# Edits to a minibinder against an HTH hxlR-type protein

The target is an HTH hxlR-type domain-containing protein from Bacilli.

Target sequence: MKQAIYNIGVENTMRIIGGKWKPIILCHLKHGKMRTGQLRRAIPNITQKMLTQQLRELEDDGIVARKVYSQVPPKVEYSLTEYGHSLNKILEELCVWGEEDIDRRKANGENIILLNREDVEYEKLPYAD

Starting binder sequence: MSEAEEKEWKKRQRKILGRKYMRLLRFLKTKKRAYAEESDPEDKKNLAEQIQRILRMLDETARRMAELR

Structure prediction before any mutation:
């Protein structure tokens, strides 16, 4: 049995959810199960190959559950495990930090589009700045 | 905590909640699109339940923002 050694706990966190796509996939799955096609359509610019690879890694880590229905054509669904749902609060905090950093970068003159803000209807929401 | 510190804390919390509200609206749009495209009655029912959960989260988020005014 090989010994696992980490410098600090966040090293293990990044092993599981690190990279561009995994946090995005998890944010979508926290609201319920999704088919592969639904996930692909929800995440701009991800390829089928990349999505499948990311989902299999998340499944191997026990974060995502994969269910295959024996029908014609076959249906494959993905959902968060109970353990996977424990990441929801962490992902929310990452979103908050990331959005505040985007605000700082825009204030410094960077031209940045955040899709949550580029939908025109979002600009007219009831909350105040 | 001073009144000035409390006011600033409330302002930041309202901004955080507003951003959460925006993310929930995007997720809602995604689920509504999936619902409109789905033909299997059982899968449509599941998507409807997911939509209702997001709507409840939107209501809760708006309530929390109102409490911080």
């Amino acid at each position: 049995m090989k010994q696992a050694i980490y410098n600090i706990g966040v090293e293990n966190t990044m092993r599981i959810i690190g990279g561009k796509w995994k946090p995005i996939i998890l944010c979508h799955l926290k609201h319920g199960k999704m088919r592969t096609g639904q996930l692909r359509r929800a995440i701009p610019n991800i390829t089928q190959k990349m999505l499948t690879q990311q989902l299999r890694e998340l499944e191997d880590d026990g974060i995502v559950a994969r269910k295959v229905y024996s029908q014609v054509p076959p249906k494959v669904e993905y959902s968060l495990t109970e353990y996977g749902h424990s990441l929801n609060k962490i992902l929310e905090e990452l979103c908050v930090w990331g959005e505040e950093d985007i605000d700082r970068r825009k204030a410094n003159g960077e031209n940045i589009i955040l899709l949550n803000r580029e939908d025109v209807e979002y600009e007219k929401l009831p909350y105040a700045d | 905590m001073s009144e000035a510190e409390e006011k600033e804390w409330k302002k930041r919390q309202r901004k955080i909640l507003g951003r959460k509200y925006m993310r929930l609206l995007r997720f809602l749009k995604t689920k509504k699109r999936a619902y409109a495209e789905e033909s299997d009655p059982e899968d449509k029912k599941n998507l409807a339940e997911q939509i209702q959960r997001i709507l409840r989260m939107l209501d809760e988020t708006a309530r929390r923002m109102a409490e911080l005014r």

All structures here are predicted, and every effect on binding is computed from them rather than measured.

## 1. Met57Glu

What happens when a methionine in the binder's second helix becomes glutamate?

Result: Met57Glu is predicted to be neutral. Methionine rests against target His31; glutamate hydrogen-bonds to it and forms a salt bridge with target Lys30. The new polar contacts may only offset the lost packing. The starting design remains the parent, the best so far and the basis for the next variant.

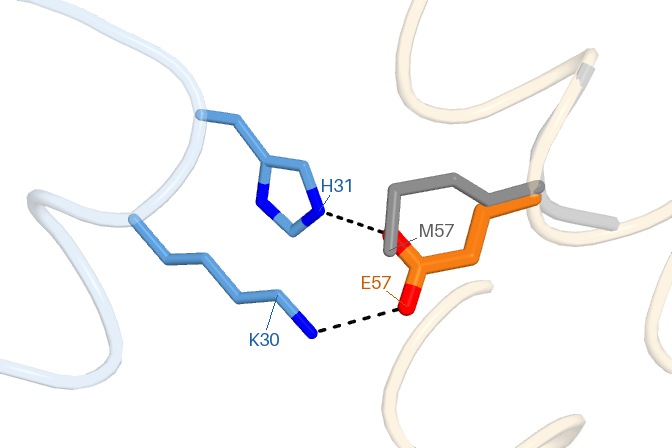
Met57Glu beside target Lys30 and His31, with the old side chain gray, the new one orange and target residues blue. In every panel, a dashed line is a polar contact in that particular model; some don't hold up in repeat predictions, and the text doesn't count them.

## 2. Asp43Gln

Can glutamine stand in for an aspartate in the same helix?

Result: Asp43Gln brings a predicted loss. Aspartate forms salt bridges with target Arg35 and Lys75, despite lying near target Glu77. The variant cannot be placed reliably, so the need for negative charge is an inference from the parent.

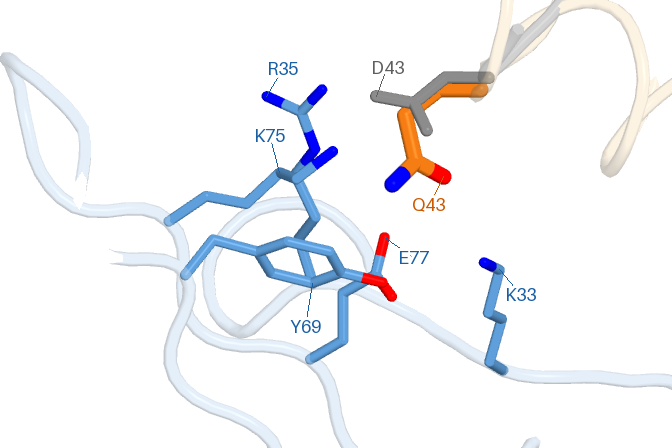
Asp43Gln overlaid on the parent's pose, with target Arg35, Lys75 and Glu77.

## 3. Arg26Gly + Met57Glu

What if Met57Glu comes with a glycine in the binder's first helix?

Result: The pair is computed to be favorable. Binder Arg26 lies against target Leu115, whereas glycine only grazes target Asn116. Binder Glu57 again engages target Lys30 and His31, and the binder shifts position. Since Met57Glu alone is neutral, removing the arginine seems to matter, perhaps by making room. Both edits carry forward.

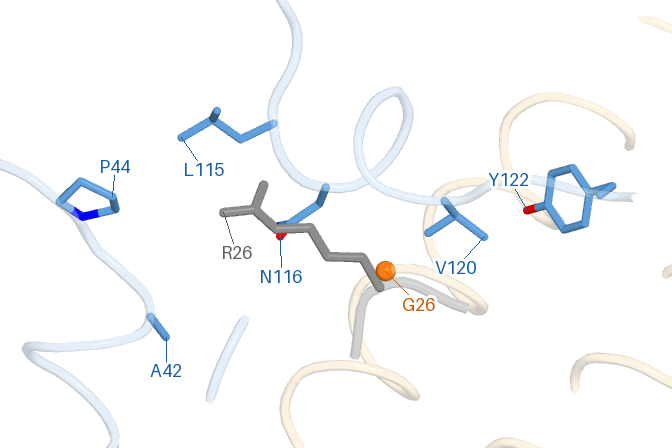
Arg26Gly, with nearby target residues including Leu115 and Asn116.

## 4. Ile16Glu + Leu25Val

How does the first helix take a new acid and a smaller hydrophobic residue?

Result: The predicted effect is negative. Binder Ile16 packs against target Val96; glutamate instead sits near the like-charged target Glu100, which loses its salt bridge to binder Arg12. Neither residue at binder position 25 keeps a consistent contact. Lost packing and repulsion at 16 are plausible causes, though the edits are not separated.

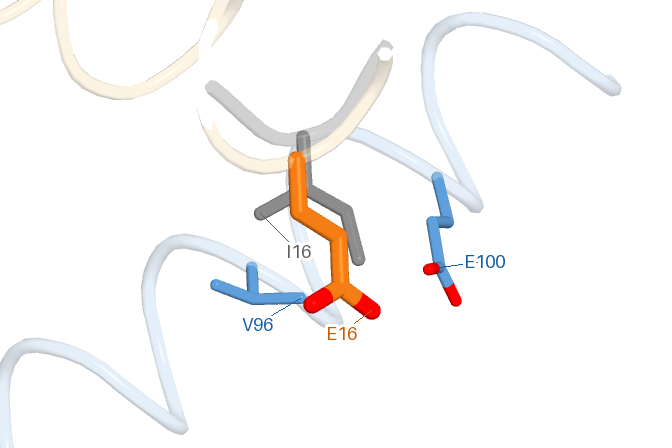
Ile16Glu beside target Val96 and Glu100.

## 5. Gln50Arg

Does a longer, positive side chain suit the second helix here?

Result: Gln50Arg gives a large predicted loss. Glutamine fits against target His31 and Gly32 and hydrogen-bonds to the backbone of target Lys33. Arginine may be too long for this loop, but the variant's placement is too uncertain to tell.

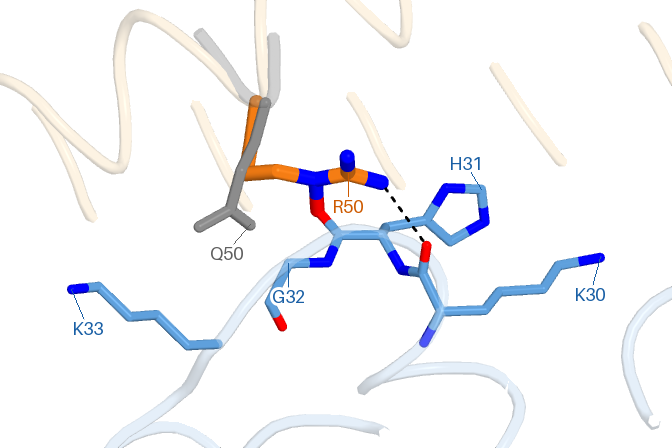
Gln50Arg beside target Lys30, His31, Gly32 and Lys33.

## 6. Phe27Ser

What follows when a first-helix ring gives way to a small polar group?

Result: Phe27Ser is predicted to be harmful. Phenylalanine covers target Cys27, His28 and His31, while serine makes no lasting contact. This patch probably needs a broad nonpolar partner.

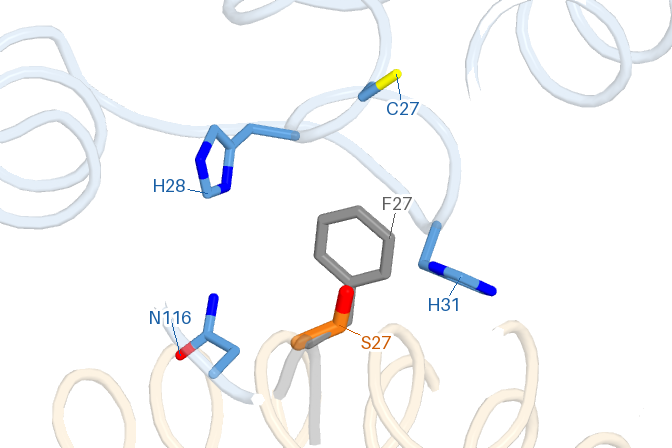
Phe27Ser with target Cys27, His28, His31 and Asn116.

## 7. Arg19Tyr

Can tyrosine replace a first-helix arginine that faces two target acids?

Result: Arg19Tyr produces a large predicted gain. Arginine forms salt bridges with target Glu100 and Asp103 but sits near target Arg117. Tyrosine packs against all three, plus target Val96 and Glu99, and hydrogen-bonds to Asp103. A well-fitted ring without the repulsion apparently outweighs the salt bridges. This variant becomes the parent.

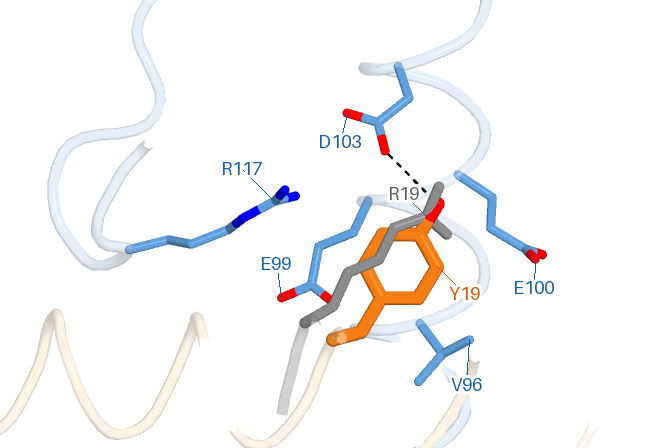
Arg19Tyr among target Val96, Glu99, Glu100, Asp103 and Arg117.

## 8. Asp43Asn

Is it enough to keep the aspartate's shape without its charge?

Result: Asp43Asn is computed to be strongly unfavorable. Asparagine cannot form the parent's salt bridges to target Arg35 and Lys75. Its modelled position is unreliable, but losses with both amides suggest that the charge matters.

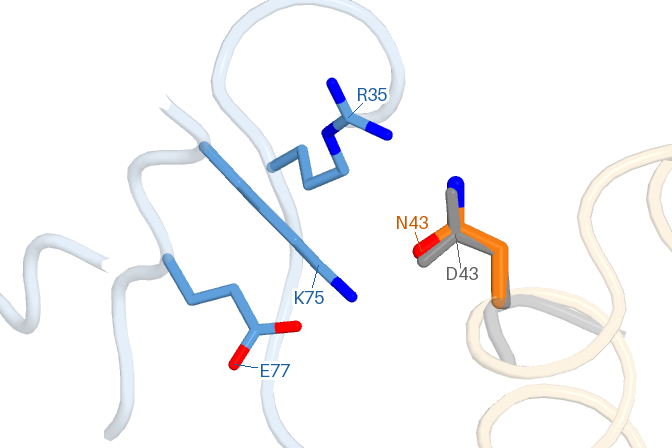
Asp43Asn overlaid on the parent's pose, with target Arg35, Lys75 and Glu77.

## 9. Tyr19Trp

What does a larger ring do at binder position 19?

Result: The predicted effect of Tyr19Trp is strongly negative. Tryptophan keeps most of tyrosine's partners and a hydrogen bond to target Asp103. Elsewhere, salt bridges form while some packing on target Asn116, Glu118 and Val120 disappears. The bulk may disturb its neighbors, but the contacts do not explain so large a loss.

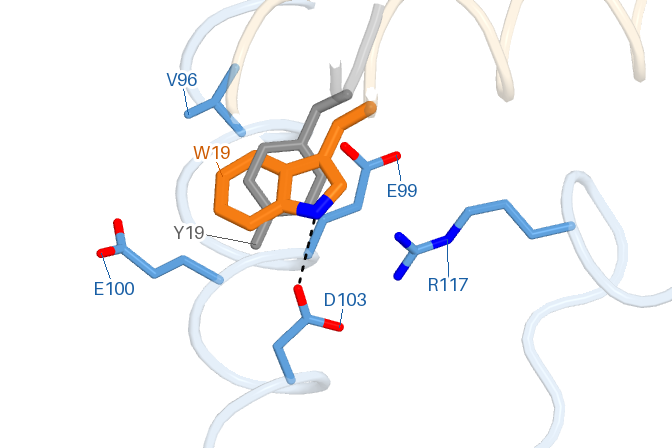
Tyr19Trp among target Val96, Glu99, Glu100, Asp103 and Arg117.

## 10. Ile16Met + Lys31Met

How do two new methionines fare in the first helix?

Result: Together they give a predicted loss. Binder Met16 keeps isoleucine's contact with target Val96 and adds target Glu93. Binder Lys31 brushes target His28 and Met34, its replacement only Met34. Binder Arg14 also loses a salt bridge to target Asp129. Neither edit can be blamed alone.

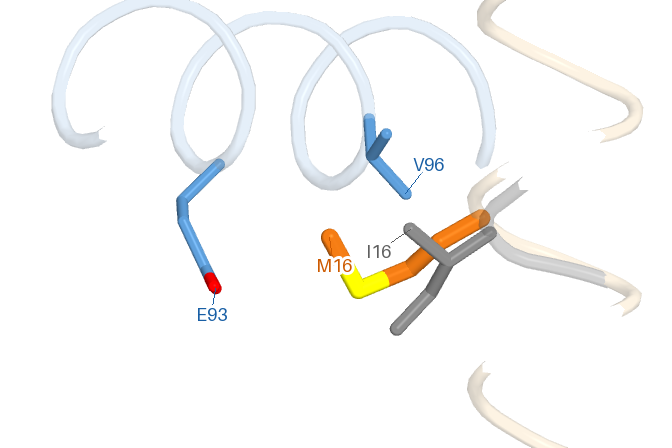
Ile16Met beside target Glu93 and Val96.

## 11. Tyr19Lys + Lys31Ile

What about lysine at binder position 19, with isoleucine at 31?

Result: This combination is predicted to be very harmful. Tyrosine's broad packing gives way to a salt bridge with target Asp103, isoleucine loses the light contacts at 31, and the binder moves. Losing the ring is the likelier cause, though this variant does not isolate it.

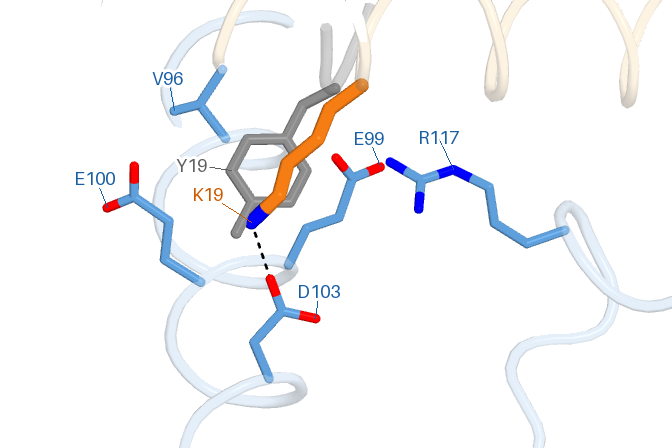
Tyr19Lys among target Val96, Glu99, Glu100, Asp103 and Arg117.

## 12. Gly26Gln

What does a neutral polar side chain do in place of the binder's glycine?

Result: Gly26Gln is computed to be unfavorable. Glycine skims target Asn116, Arg117 and Glu118. Glutamine packs against Asn116, but binder Tyr19 loses target Val96 and binder Leu25 loses target Glu118. A side chain here may push nearby surfaces apart.

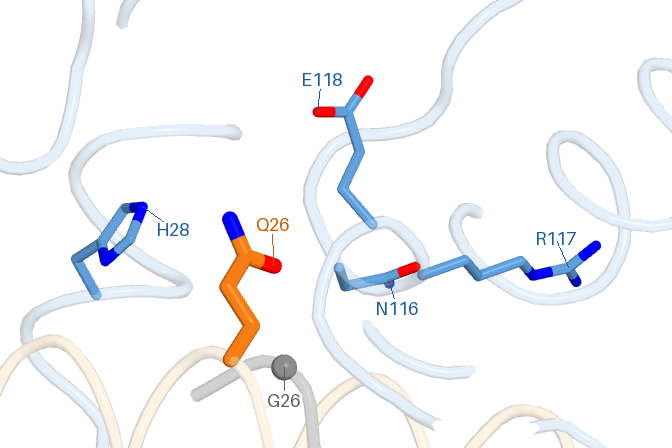
Gly26Gln with target His28, Asn116, Arg117 and Glu118.

## 13. Ala34Leu

And if an alanine late in the first helix grows into leucine?

Result: Ala34Leu is predicted to be helpful. Alanine has no consistent partner, whereas leucine reaches target Arg41, probably lying along the nonpolar part of its side chain. Contacts also rearrange around binder Tyr21 and Met22, so the benefit may not be wholly local. The edit joins the parent.

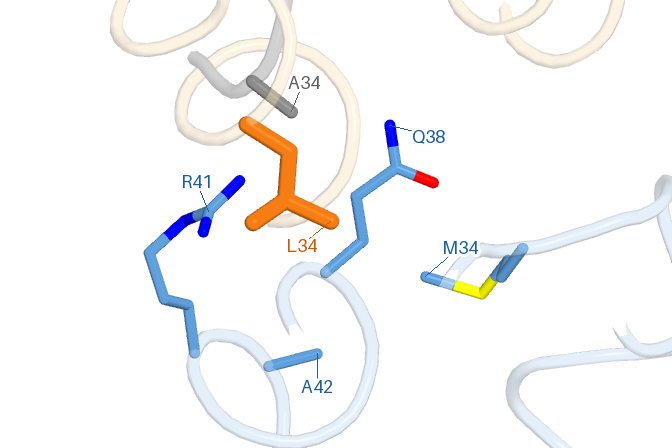
Ala34Leu with target Met34, Gln38, Arg41 and Ala42.

## 14. Tyr21Phe

Does the hydroxyl of this first-helix tyrosine matter?

Result: Tyr21Phe is predicted to be harmless, with no clear gain. Both rings rest on target Val120 and Leu125, suggesting that the hydroxyl adds little. The parent keeps tyrosine.

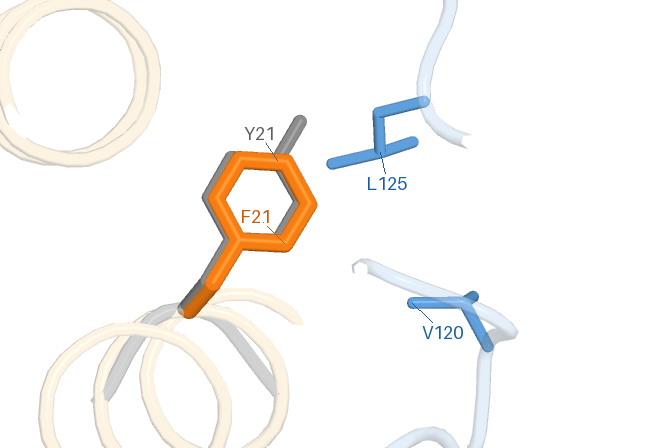
Tyr21Phe beside target Val120 and Leu125.

## 15. Gly26Arg

How does the original arginine fare in the present parent?

Result: A predicted loss follows from Gly26Arg. Where glycine hardly meets the target, arginine contacts its Leu114, Asn116 and Arg117 and forms a salt bridge with its Glu99. However, it brings like charge near Arg117, and binder Tyr19 loses target Val96 and Arg117. As with glutamine, bulk here seems to compromise packing nearby.

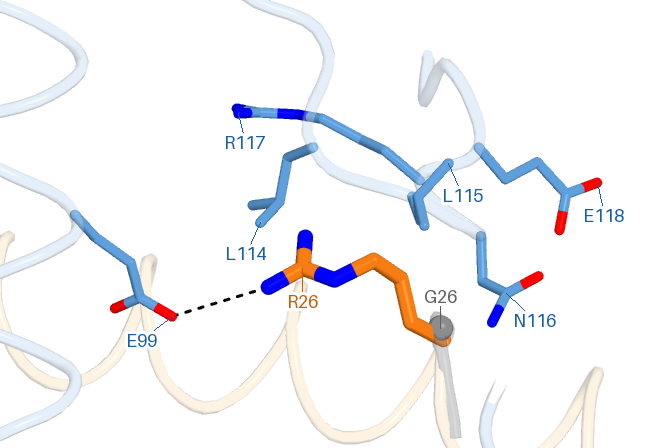
Gly26Arg with target Glu99 and the stretch from Leu114 to Glu118.

## 16. Lys20Leu

What comes of removing a first-helix charge that sits near a like charge?

Result: Lys20Leu makes little predicted difference. Lysine lies near target Lys30 and touches target Glu92; leucine holds no regular contact. Reduced repulsion and lost packing may cancel, and the parent stands.

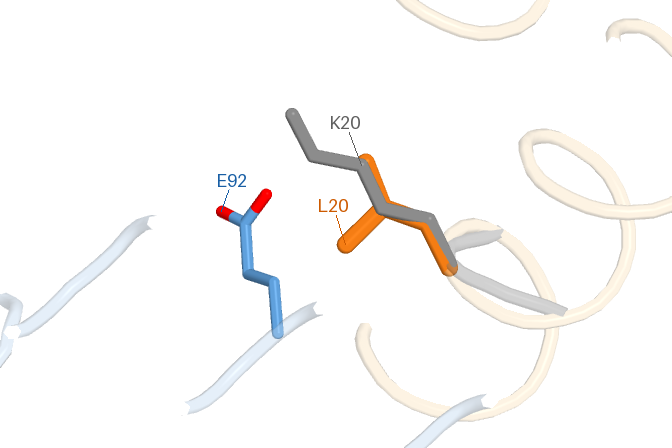
Lys20Leu beside target Glu92.

## 17. Met22Arg

Can arginine take over from a first-helix methionine that lies along a target loop?

Result: Met22Arg is computed to be neutral. Both residues contact target Arg117, Glu118 and Asp119 and make a backbone-to-backbone hydrogen bond with Glu118. Arginine trades target Tyr122 for Val120 and Leu125 and adds like charge near Arg117. The shared contacts may explain the tolerance. Methionine stays.

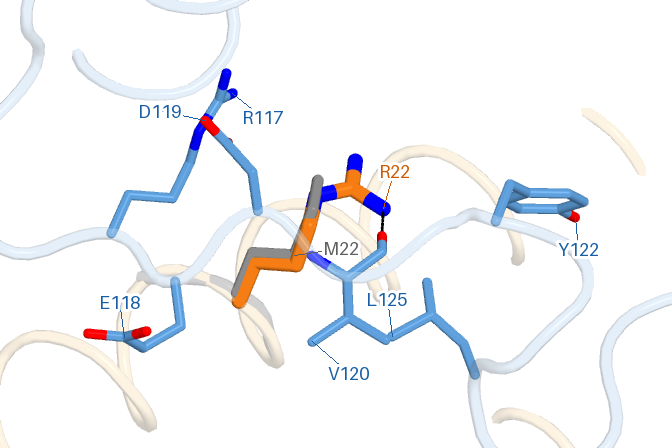
Met22Arg with target Arg117 through Val120, Tyr122 and Leu125.

## 18. Lys29Arg

Does it matter which positive residue occupies this first-helix position?

Result: The predicted effect of Lys29Arg is negligible. Either residue forms a salt bridge with target Glu118, and arginine's added packing there appears to contribute little. The parent is unchanged.

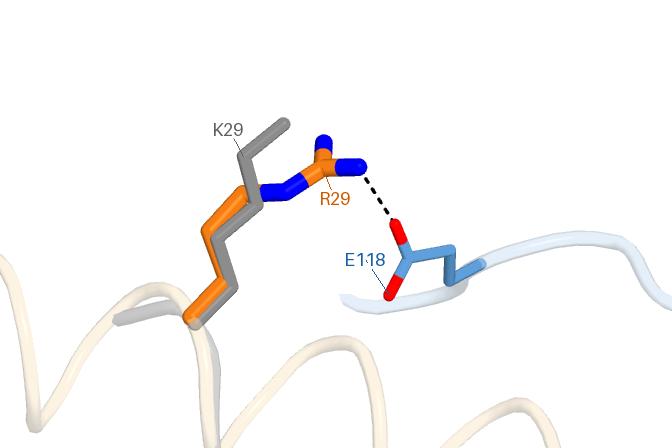
Lys29Arg beside target Glu118.

## What this target wants from a binder

The best design carries Arg19Tyr + Arg26Gly + Ala34Leu + Met57Glu. It shows a large predicted gain over the start, and its interface is modelled with confidence.

Final sequence: MSEAEEKEWKKRQRKILGYKYMRLLGFLKTKKRLYAEESDPEDKKNLAEQIQRILRELDETARRMAELR

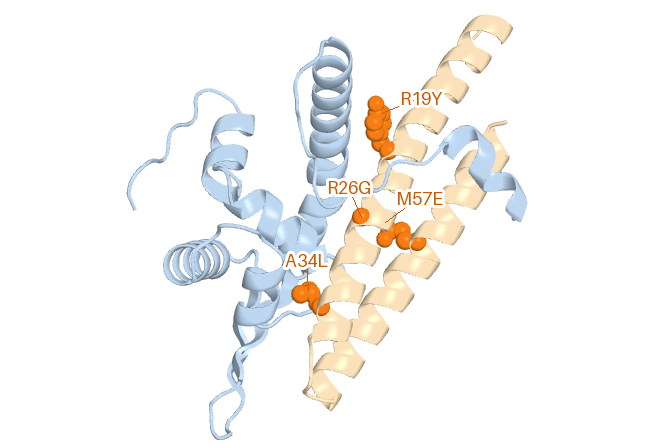
The final complex, with the target pale blue, the binder pale orange and side chains that differ from the start as orange spheres.

On the binder's first helix, the predictions favor tyrosine at 19, packed among target Val96, Glu99, Glu100 and Arg117 and hydrogen-bonded to Asp103. They also favor glycine at 26 beside the target's Asn116 loop, phenylalanine at 27 against target Cys27 and His28, and leucine at 34 on target Arg41. Isoleucine at 16 seems preferred against target Val96, though it is changed only in paired edits.

On the second helix, they favor a negative aspartate at 43 facing target Arg35 and Lys75, and glutamine over arginine at 50 along the target's His31 loop. Binder positions 20, 21, 22, 29 and 57 each tolerate the one replacement tried.

The predictions argue against long side chains at binder position 26, neutral amides at 43, serine at 27, and either a positive charge or a larger ring at 19. An added salt bridge does not by itself ensure a predicted gain, especially when nearby packing is lost.